# Editing a minibinder against a DUF3293 domain-containing protein

Target, a DUF3293 domain-containing protein from Gammaproteobacteria: MIKIDASLWLAYQSVKFAFEKPVNWPFYCIITAWNPESIRLSDDENCVNNQRLQQCLIDYDWVKVRVGDAHFHWFEESFAVVMPLSEARKLAQRFAQNAIYFVQDGDLYLCSCVDESELHLGPMGKQ

Starting minibinder, 85 residues: VEPTLDTLALSQDLLAAHRRNPGDPDAYVRRVVERNYRAAGIDLTDAELDEIAARVRDAVERMAPAIDAGDEGGFLMVLHQYIHQ

Folding the sequences together gives this model.
Amino acid sequence: MIKIDASLWLAYQSVKFAFEKPVNWPFYCIITAWNPESIRLSDDENCVNNQRLQQCLIDYDWVKVRVGDAHFHWFEESFAVVMPLSEARKLAQRFAQNAIYFVQDGDLYLCSCVDESELHLGPMGKQ
Amino acid sequence: VEPTLDTLALSQDLLAAHRRNPGDPDAYVRRVVERNYRAAGIDLTDAELDEIAARVRDAVERMAPAIDAGDEGGFLMVLHQYIHQ
């Protein structure tokens, strides 16, 4: 079984979220199509990939969200979407993503797309 | 079993070097990269080292504000993405 690179797994644990508008859903996932396989793409390529992902979300409630470091010197444009975790993981795998986030009752989880690893990161907003 | 770079260790060495020589990545990046690849058992040609060092220098230059602000996870992510492009 392939495992996520340990340095990526560590980096995924220290992200912040900037929502385009507030959400109050009891659960949702955060997924992106930017930088598949954690390899840098151009802004235009990432935009195209996210347009393709957004088309898959047409029947779901979703909000745009930036996922990045504390000051967003690095970030990825992402979607918070009301979708079951297993479905969101499969969708992220179609876009070659290594991990996604899951939020349930205000708790944040980091979820691998390449193995069964999941990690509770604590209350949403306290990263 | 194929040897692999320890990107976390590389990022930590680069953070320390940046703090000693802020604003001058050319003073240390090539040496730090070479040492880390050698420690991983990966022999780079001079051309490969030059290319990787240039990518790492660009990552340090871009993320110097994040390093200064203590956003080490952001630097680690960018370092990974730049090395593997």

The site on the target comprises a helix bearing Ser7, Leu8, Leu10, Ala11 and Tyr12, the preceding Asp5, loops spanning Asn35 to Arg40 and Asp69 to Trp74, and Glu76 on a strand. The binder meets it mainly with helices 3 and 4. All structures and outcomes here are computed, and none has been tested experimentally.

Each candidate is made from, and compared with, the best design so far. Residues belong to the binder unless assigned to the target.

## 1. A66Q+Q81Y

Ala66 in helix 3 rests on target His73, while Gln81 in helix 4 touches target Arg40 and hydrogen-bonds to target Trp74 and Glu76. The candidate is predicted to bind far worse. It has no reliable pose, possibly because a tyrosine ring cannot reproduce the amide's hydrogen bonds, though A66Q may also contribute.

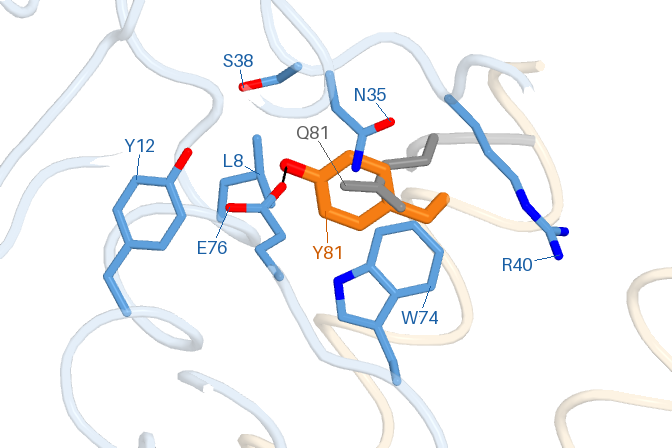
Q81Y near target Arg40, Trp74 and Glu76, with the old side chain gray, the new one orange and target residues blue. In every panel, a dashed line is a polar contact in that particular model; the text counts only contacts that most of the models share.

## 2. P65Y+L76V+H84I

Pro65 in helix 3 contacts target His73. In helix 4, Leu76 lies against target Ser7, Leu10 and Ala11, and His84 grazes target Ile39. Predicted affinity decreases sharply, and the binder's placement becomes uncertain. Valine may fall short of the target helix, or tyrosine may crowd the target's His73 loop.

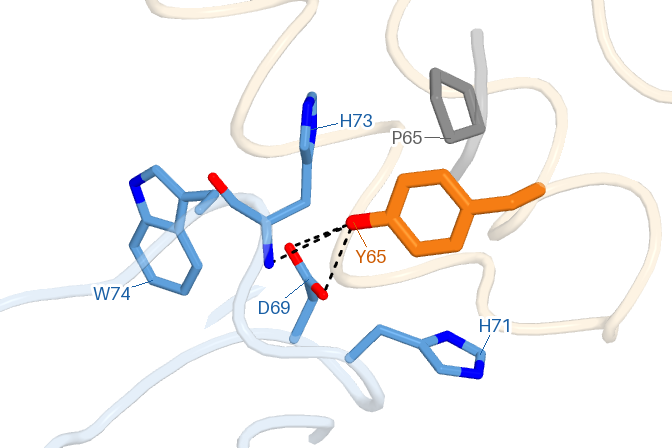
P65Y beside target His71, His73 and Trp74.

## 3. M77A+Q81A

Met77 in helix 4 sits among target Leu8, Ala11, Tyr12 and Trp74, and Gln81 hydrogen-bonds to target Trp74 and Glu76. This pair ranks far worse and yields no dependable complex. Cutting both side chains to methyl groups probably removes nonpolar packing and polar anchoring together.

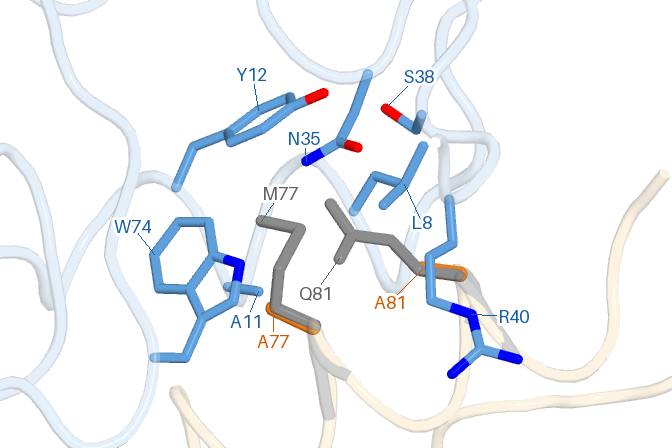
M77A and Q81A laid onto the earlier pose, near target Tyr12, Arg40 and Trp74.

## 4. L8I+L76T

Binder Leu8, in helix 1, touches target Leu10, and Leu76 meets target Ser7, Leu10 and Ala11. The edits are predicted to impair binding severely, leaving the new contacts undefined. Both replacements branch close to the backbone, which may suit these helices and their packing less well than leucine does.

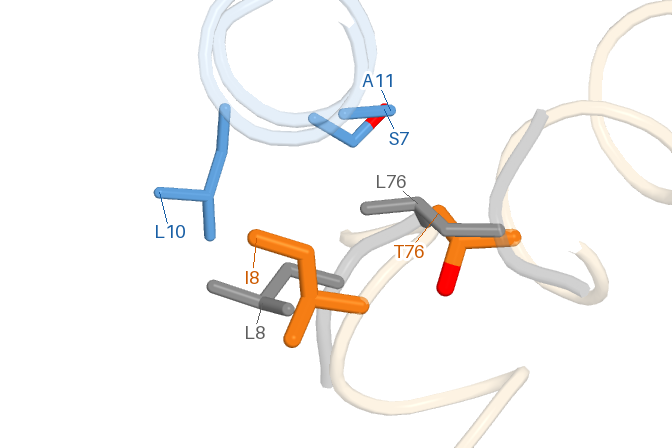
L8I and L76T facing target Ser7, Leu10 and Ala11.

## 5. M77Q+V78E

Met77 and Val78 both contact target Trp74, and Met77 also reaches the target helix. The candidate is predicted to bind much more weakly. No clear pose emerges, plausibly because burying an amide and a carboxylate against this largely nonpolar patch costs them their hydration.

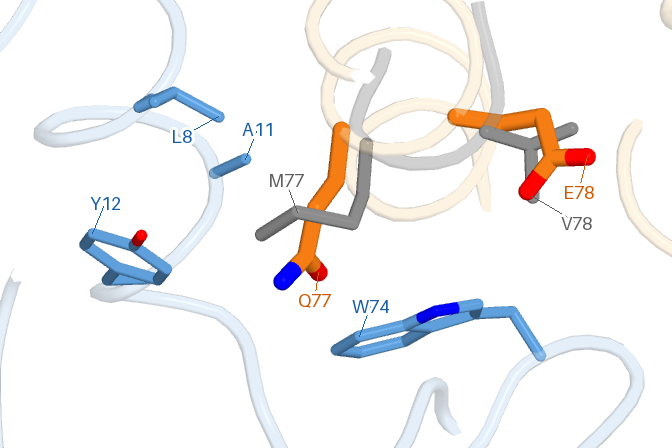
M77Q and V78E superimposed on the earlier pose, with target Ala11, Tyr12 and Trp74.

## 6. M63L+H80F

Met63 in helix 3 leans on target His73 and Trp74, and His80 in helix 4 on target Asp5, Leu8 and Ser38. The result ranks far worse, with an unsettled interface. Phenylalanine lacks the ring nitrogens that may suit this partly polar spot, and leucine may fit the target's rings less well than flexible methionine.

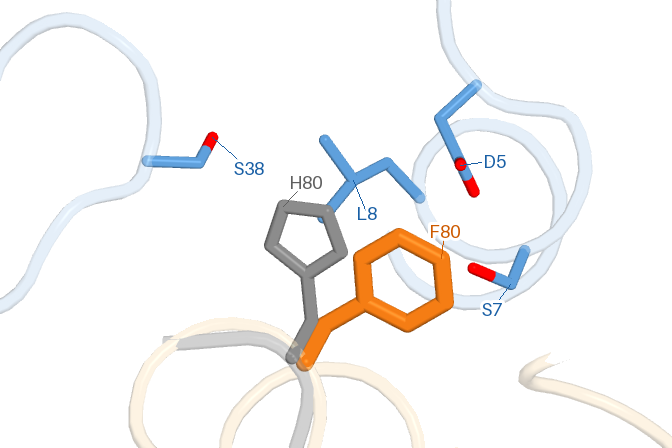
H80F laid onto the earlier pose, beside target Asp5, Leu8 and Ser38.

## 7. T7Q+E51R

Thr7 in helix 1 only brushes target Ser7, and Glu51 in helix 3 has no persistent target contact. The candidate is predicted to bind better, and both edits are carried forward. Gln7 hydrogen-bonds to target Asp5, Arg51 makes no lasting contact, and Leu76 loosens from target Ser7. Glutamine's longer reach is a plausible source of the gain, although the charge reversal is not tested separately.

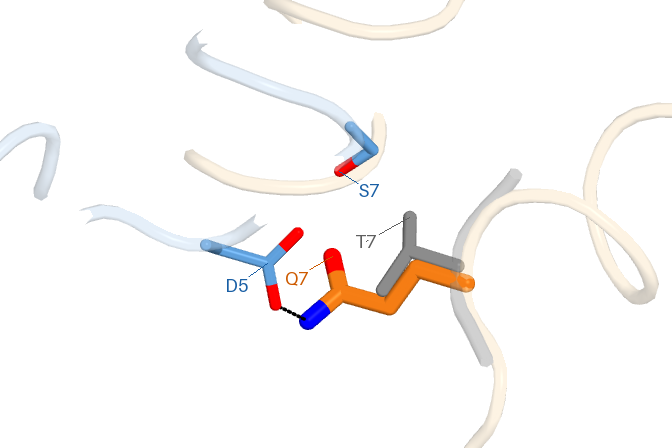
T7Q with target Asp5 and Ser7.

## 8. M63E+L76P+Y82R

Met63 contacts target His73 and Trp74, Leu76 now skims the target helix, and Tyr82 in helix 4 rests on target Arg40. Predicted affinity decreases greatly, and no trustworthy pose remains. Any edit could be responsible: glutamate brings charge to a packing site, proline disrupts helices, and arginine may repel target Arg40.

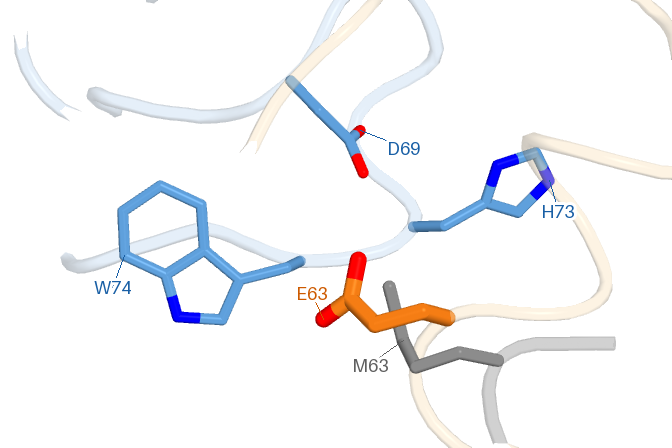
M63E superimposed on the earlier pose, near target Asp69, His73 and Trp74.

## 9. D71H+G73L

Asp71, in the loop before helix 4, hydrogen-bonds to target His71 and lies against the like-charged target Asp69. Gly73 in helix 4 lightly touches target Ala11 and Ser14. The pair is predicted to bind far worse. Its contacts cannot be assigned, but leucine may need room that the close approach to the target helix denies, outweighing any relief of charge repulsion.

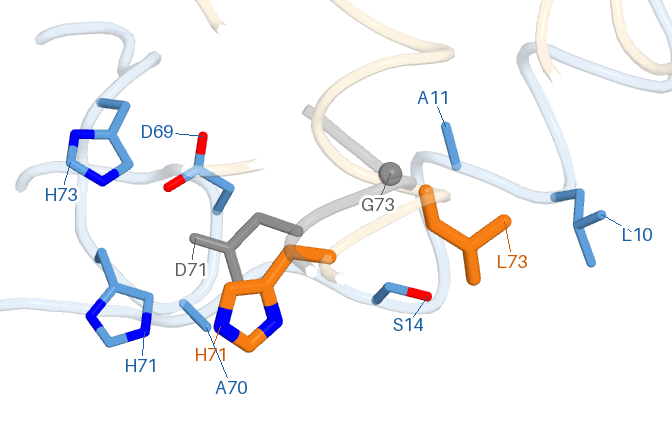
D71H and G73L with target Ala11, Ser14, Asp69 and His71.

## 10. H80Y+Q81N

His80 touches target Leu8 and Ser38. Gln81 nestles against target Asn35, Ser38 and Arg40, with a backbone-to-backbone hydrogen bond to the last and another bond to target Glu76. The candidate ranks far worse and has no well-defined pose. Asparagine may be too short to keep this network, and tyrosine too large for the histidine's place.

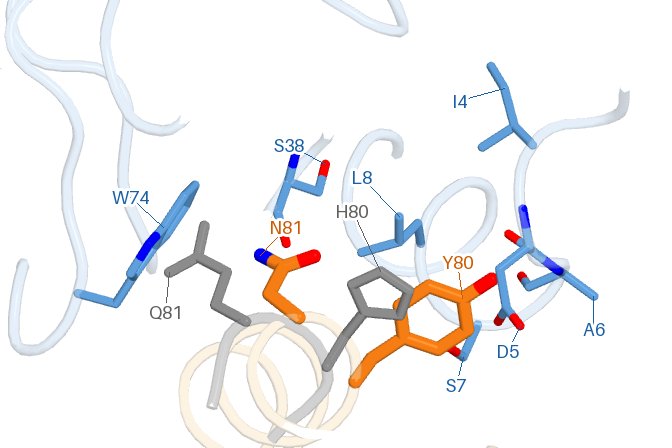
H80Y and Q81N laid onto the earlier pose, with target Asp5, Leu8, Ser38 and Trp74.

## 11. A66L+Q81R+Y82F

Ala66 meets target His73, Gln81 hydrogen-bonds to target Glu76, and both Gln81 and Tyr82 contact target Arg40. Binding is predicted to be much weaker, with no reliable arrangement of the chains. Arginine could bring unfavorable charge near target Arg40, but leucine's bulk and the lost tyrosine hydroxyl are also possible causes.

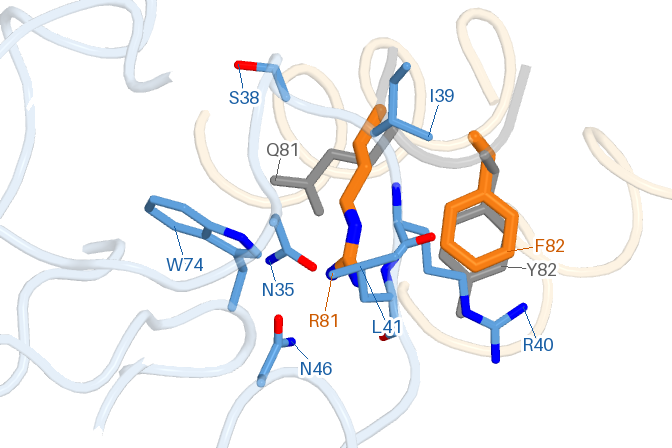
Q81R and Y82F superimposed on the earlier pose, near target Asn35, Arg40 and Trp74.

## 12. R62K+L76A+H80R

Arg62 in helix 3 grazes target His73 and Trp74, Leu76 brushes the target helix, and His80 rests on target Leu8 and Ser38. These edits are predicted to impair binding greatly. The pose is uncertain; alanine may leave a gap, and arginine may fit poorly where a compact ring sits.

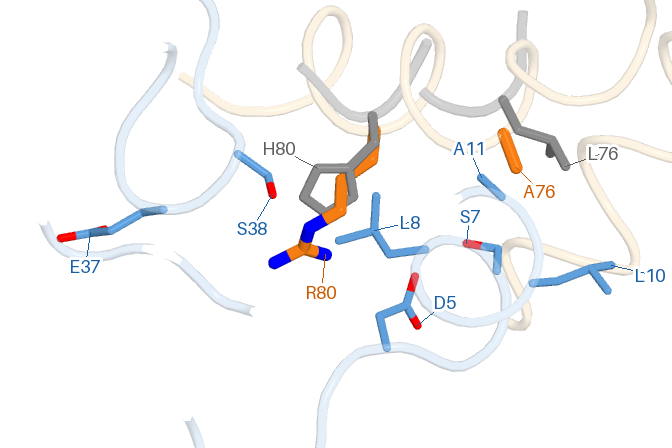
L76A and H80R with target Ser7, Leu8, Leu10 and Ser38.

## 13. P65Q+M77V

Pro65 touches target His73, and Met77 contacts target Ala11, Tyr12 and Trp74. Predicted affinity increases, making this the best design so far.

Gln65 keeps the contact with target His73, and Val77 sits against target Leu8 and Trp74. Elsewhere, Leu76 settles on target Ala11, His80 hydrogen-bonds to the backbone of target Ser38, and Arg62 approaches the like-charged target Arg40. Replacing proline may relax helix 3 while valine keeps position 77 nonpolar, but neither edit can be credited alone.

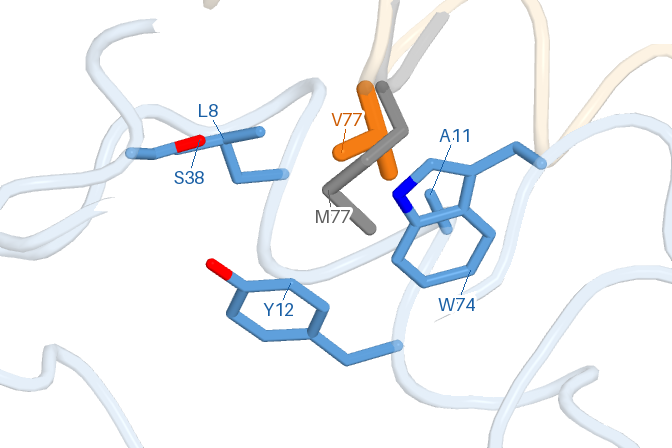
M77V among target Leu8, Ala11, Tyr12 and Trp74.

## 14. Q12L+V77M

Gln12 in helix 1 makes no consistent target contact, and Val77 touches target Leu8 and Trp74. The candidate ranks far worse and lacks a dependable pose. The contacts do not explain this. Since earlier designs accommodate Met77, Q12L is the likelier cause, perhaps through an effect on the binder's fold.

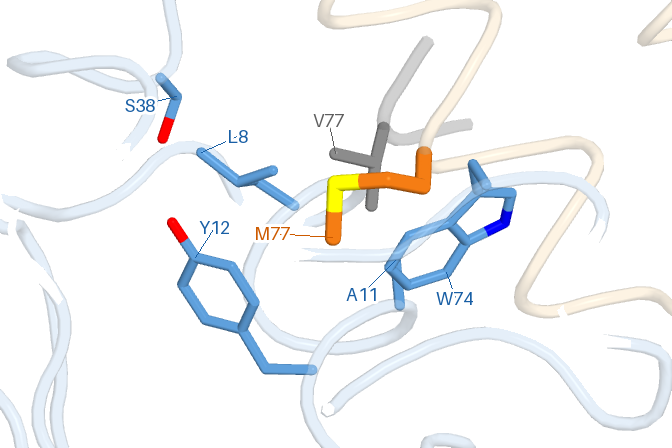
V77M beside target Leu8, Tyr12 and Trp74.

## 15. V56A+L76F

Val56 in helix 3 has no lasting contact with the target, and Leu76 lies on target Ser7 and Ala11. This pair is predicted to bind much more weakly. Neither new residue engages the target steadily. Gln65 loses target His73 and Gln81 loses target Ile39, although Arg62 gains a hydrogen bond to the backbone of target His73. The edits may shift how the helices sit on the site.

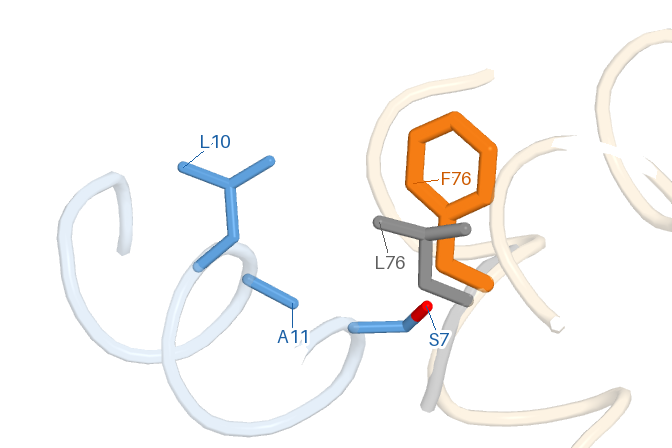
L76F with target Ser7, Leu10 and Ala11.

## 16. M63E+A66G

Met63 and Ala66 both rest on target His73, with Met63 also reaching target Trp74. Predicted affinity decreases steeply, and the interface is unresolved. As in candidate 8, glutamate may be a poor substitute for nonpolar packing, while glycine removes a contacting methyl group and may destabilize helix 3.

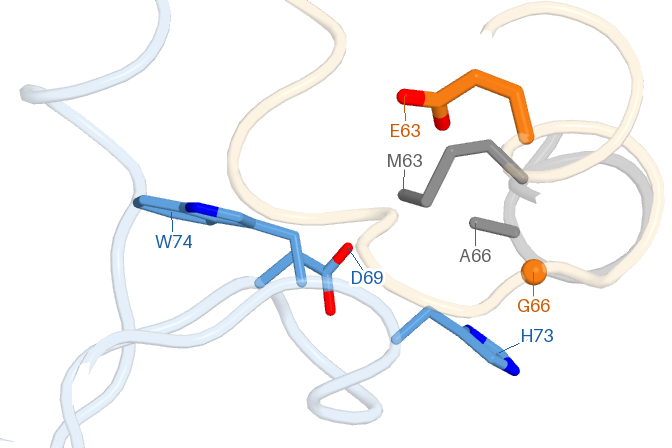
M63E and A66G laid onto the earlier pose, with target Asp69, His73 and Trp74.

## 17. V56A+L76F+V77M

Val56 has no regular target partner, Leu76 touches target Ser7 and Ala11, and Val77 touches target Leu8 and Trp74. The candidate is predicted to bind more tightly, and all three edits are kept.

Phe76 now lies on target Ser7 and Leu10, and Met77 reaches target Ala11, Tyr12 and Trp74, while Ala56 has no steady contact. Hydrogen bonds form from Arg62 to the backbone of target His73 and from Gln81 to target Trp74, and Arg62 is no longer close to target Arg40. Gln7 gives up its hydrogen bond to target Asp5, and Gln81 its contact with target Ile39.

Only V77M separates this from candidate 15, so methionine accounts for the reversal in this background. Its longer side chain may seat helix 4 so that the neighboring phenyl ring can reach the target.

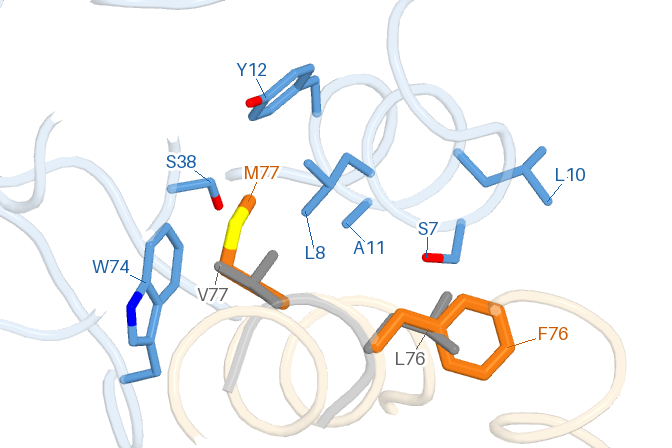
L76F and V77M with target Ser7, Leu10, Ala11, Tyr12 and Trp74.

## 18. Q7M+L8S+Q85I

Gln7 touches target Asp5, binder Leu8 covers target Ala6, Ser7 and Leu10, and the terminal Gln85 meets target Arg40. The combination ranks far worse, with no convincing pose. Serine probably forfeits leucine's packing, while the other edits put nonpolar groups beside charged target residues.

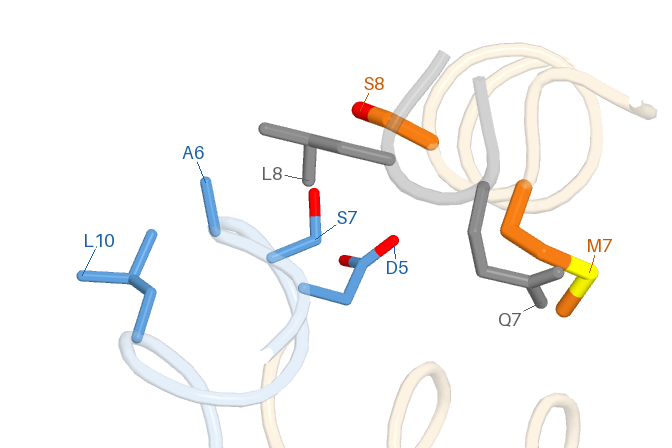
Q7M and L8S near target Asp5, Ala6, Ser7 and Leu10.

## 19. A66Q+Y82Q

Ala66 sits against target His73, and Tyr82 against target Arg40. The candidate is predicted to bind far worse and cannot be placed reliably. Glutamine may be too large at position 66, and at position 82 it lacks the aromatic face that can support an arginine.

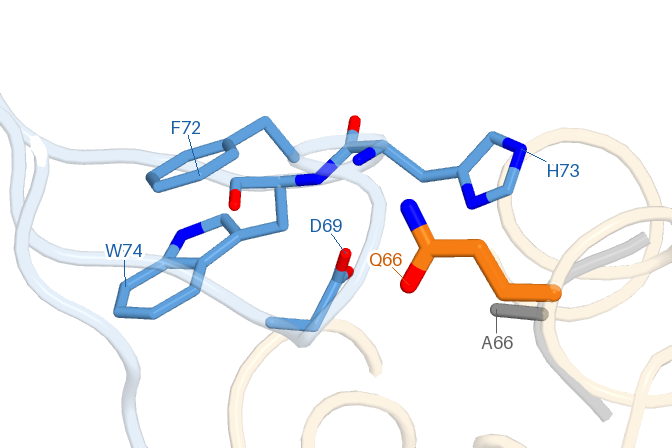
A66Q superimposed on the earlier pose, with target Asp69, Phe72, His73 and Trp74.

## The final design and what the predictions favor

Candidate 17 is the best overall and ranks far better than the start. It carries T7Q+E51R+V56A+P65Q+L76F, with position 77 returned to methionine.

Final sequence: VEPTLDQLALSQDLLAAHRRNPGDPDAYVRRVVERNYRAAGIDLTDAELDRIAARARDAVERMAQAIDAGDEGGFFMVLHQYIHQ

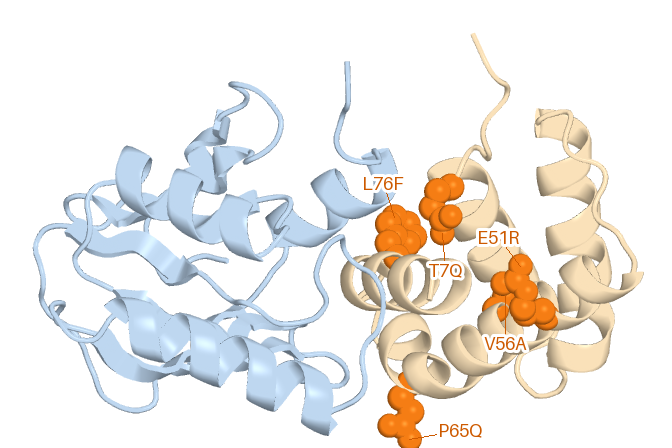
The whole final complex, with the target pale blue, the binder pale orange and side chains that differ from the start as orange spheres.

The predictions favor a nonpolar center on helix 4: Phe76 and Met77 together against the target helix, and Met77 and Val78 on target Trp74. Valine at 77 is accommodated beside Leu76, but not with V56A+L76F. Binder Leu8 extends the packing to target Leu10. Toward the target's Arg40 loop, the favored side chains can also hydrogen-bond: His80 bonds to the backbone of target Ser38, Gln81 links target Arg40, Trp74 and Glu76, and Tyr82 and Gln85 lie against target Arg40.

Around target His73, the favored set is flexible Met63, small Ala66, and Arg62 and Gln65 as hydrogen-bond partners. Polar Gln7 sits at the edge, by target Asp5.

The predictions disfavor candidates that put charge at 63 or 78, add bulk at 66 or 73, shorten 8 or 76, put alanine or glutamine at 77, or replace His80, Gln81 or Tyr82. Those edits all come in combinations, so their individual costs remain inferences.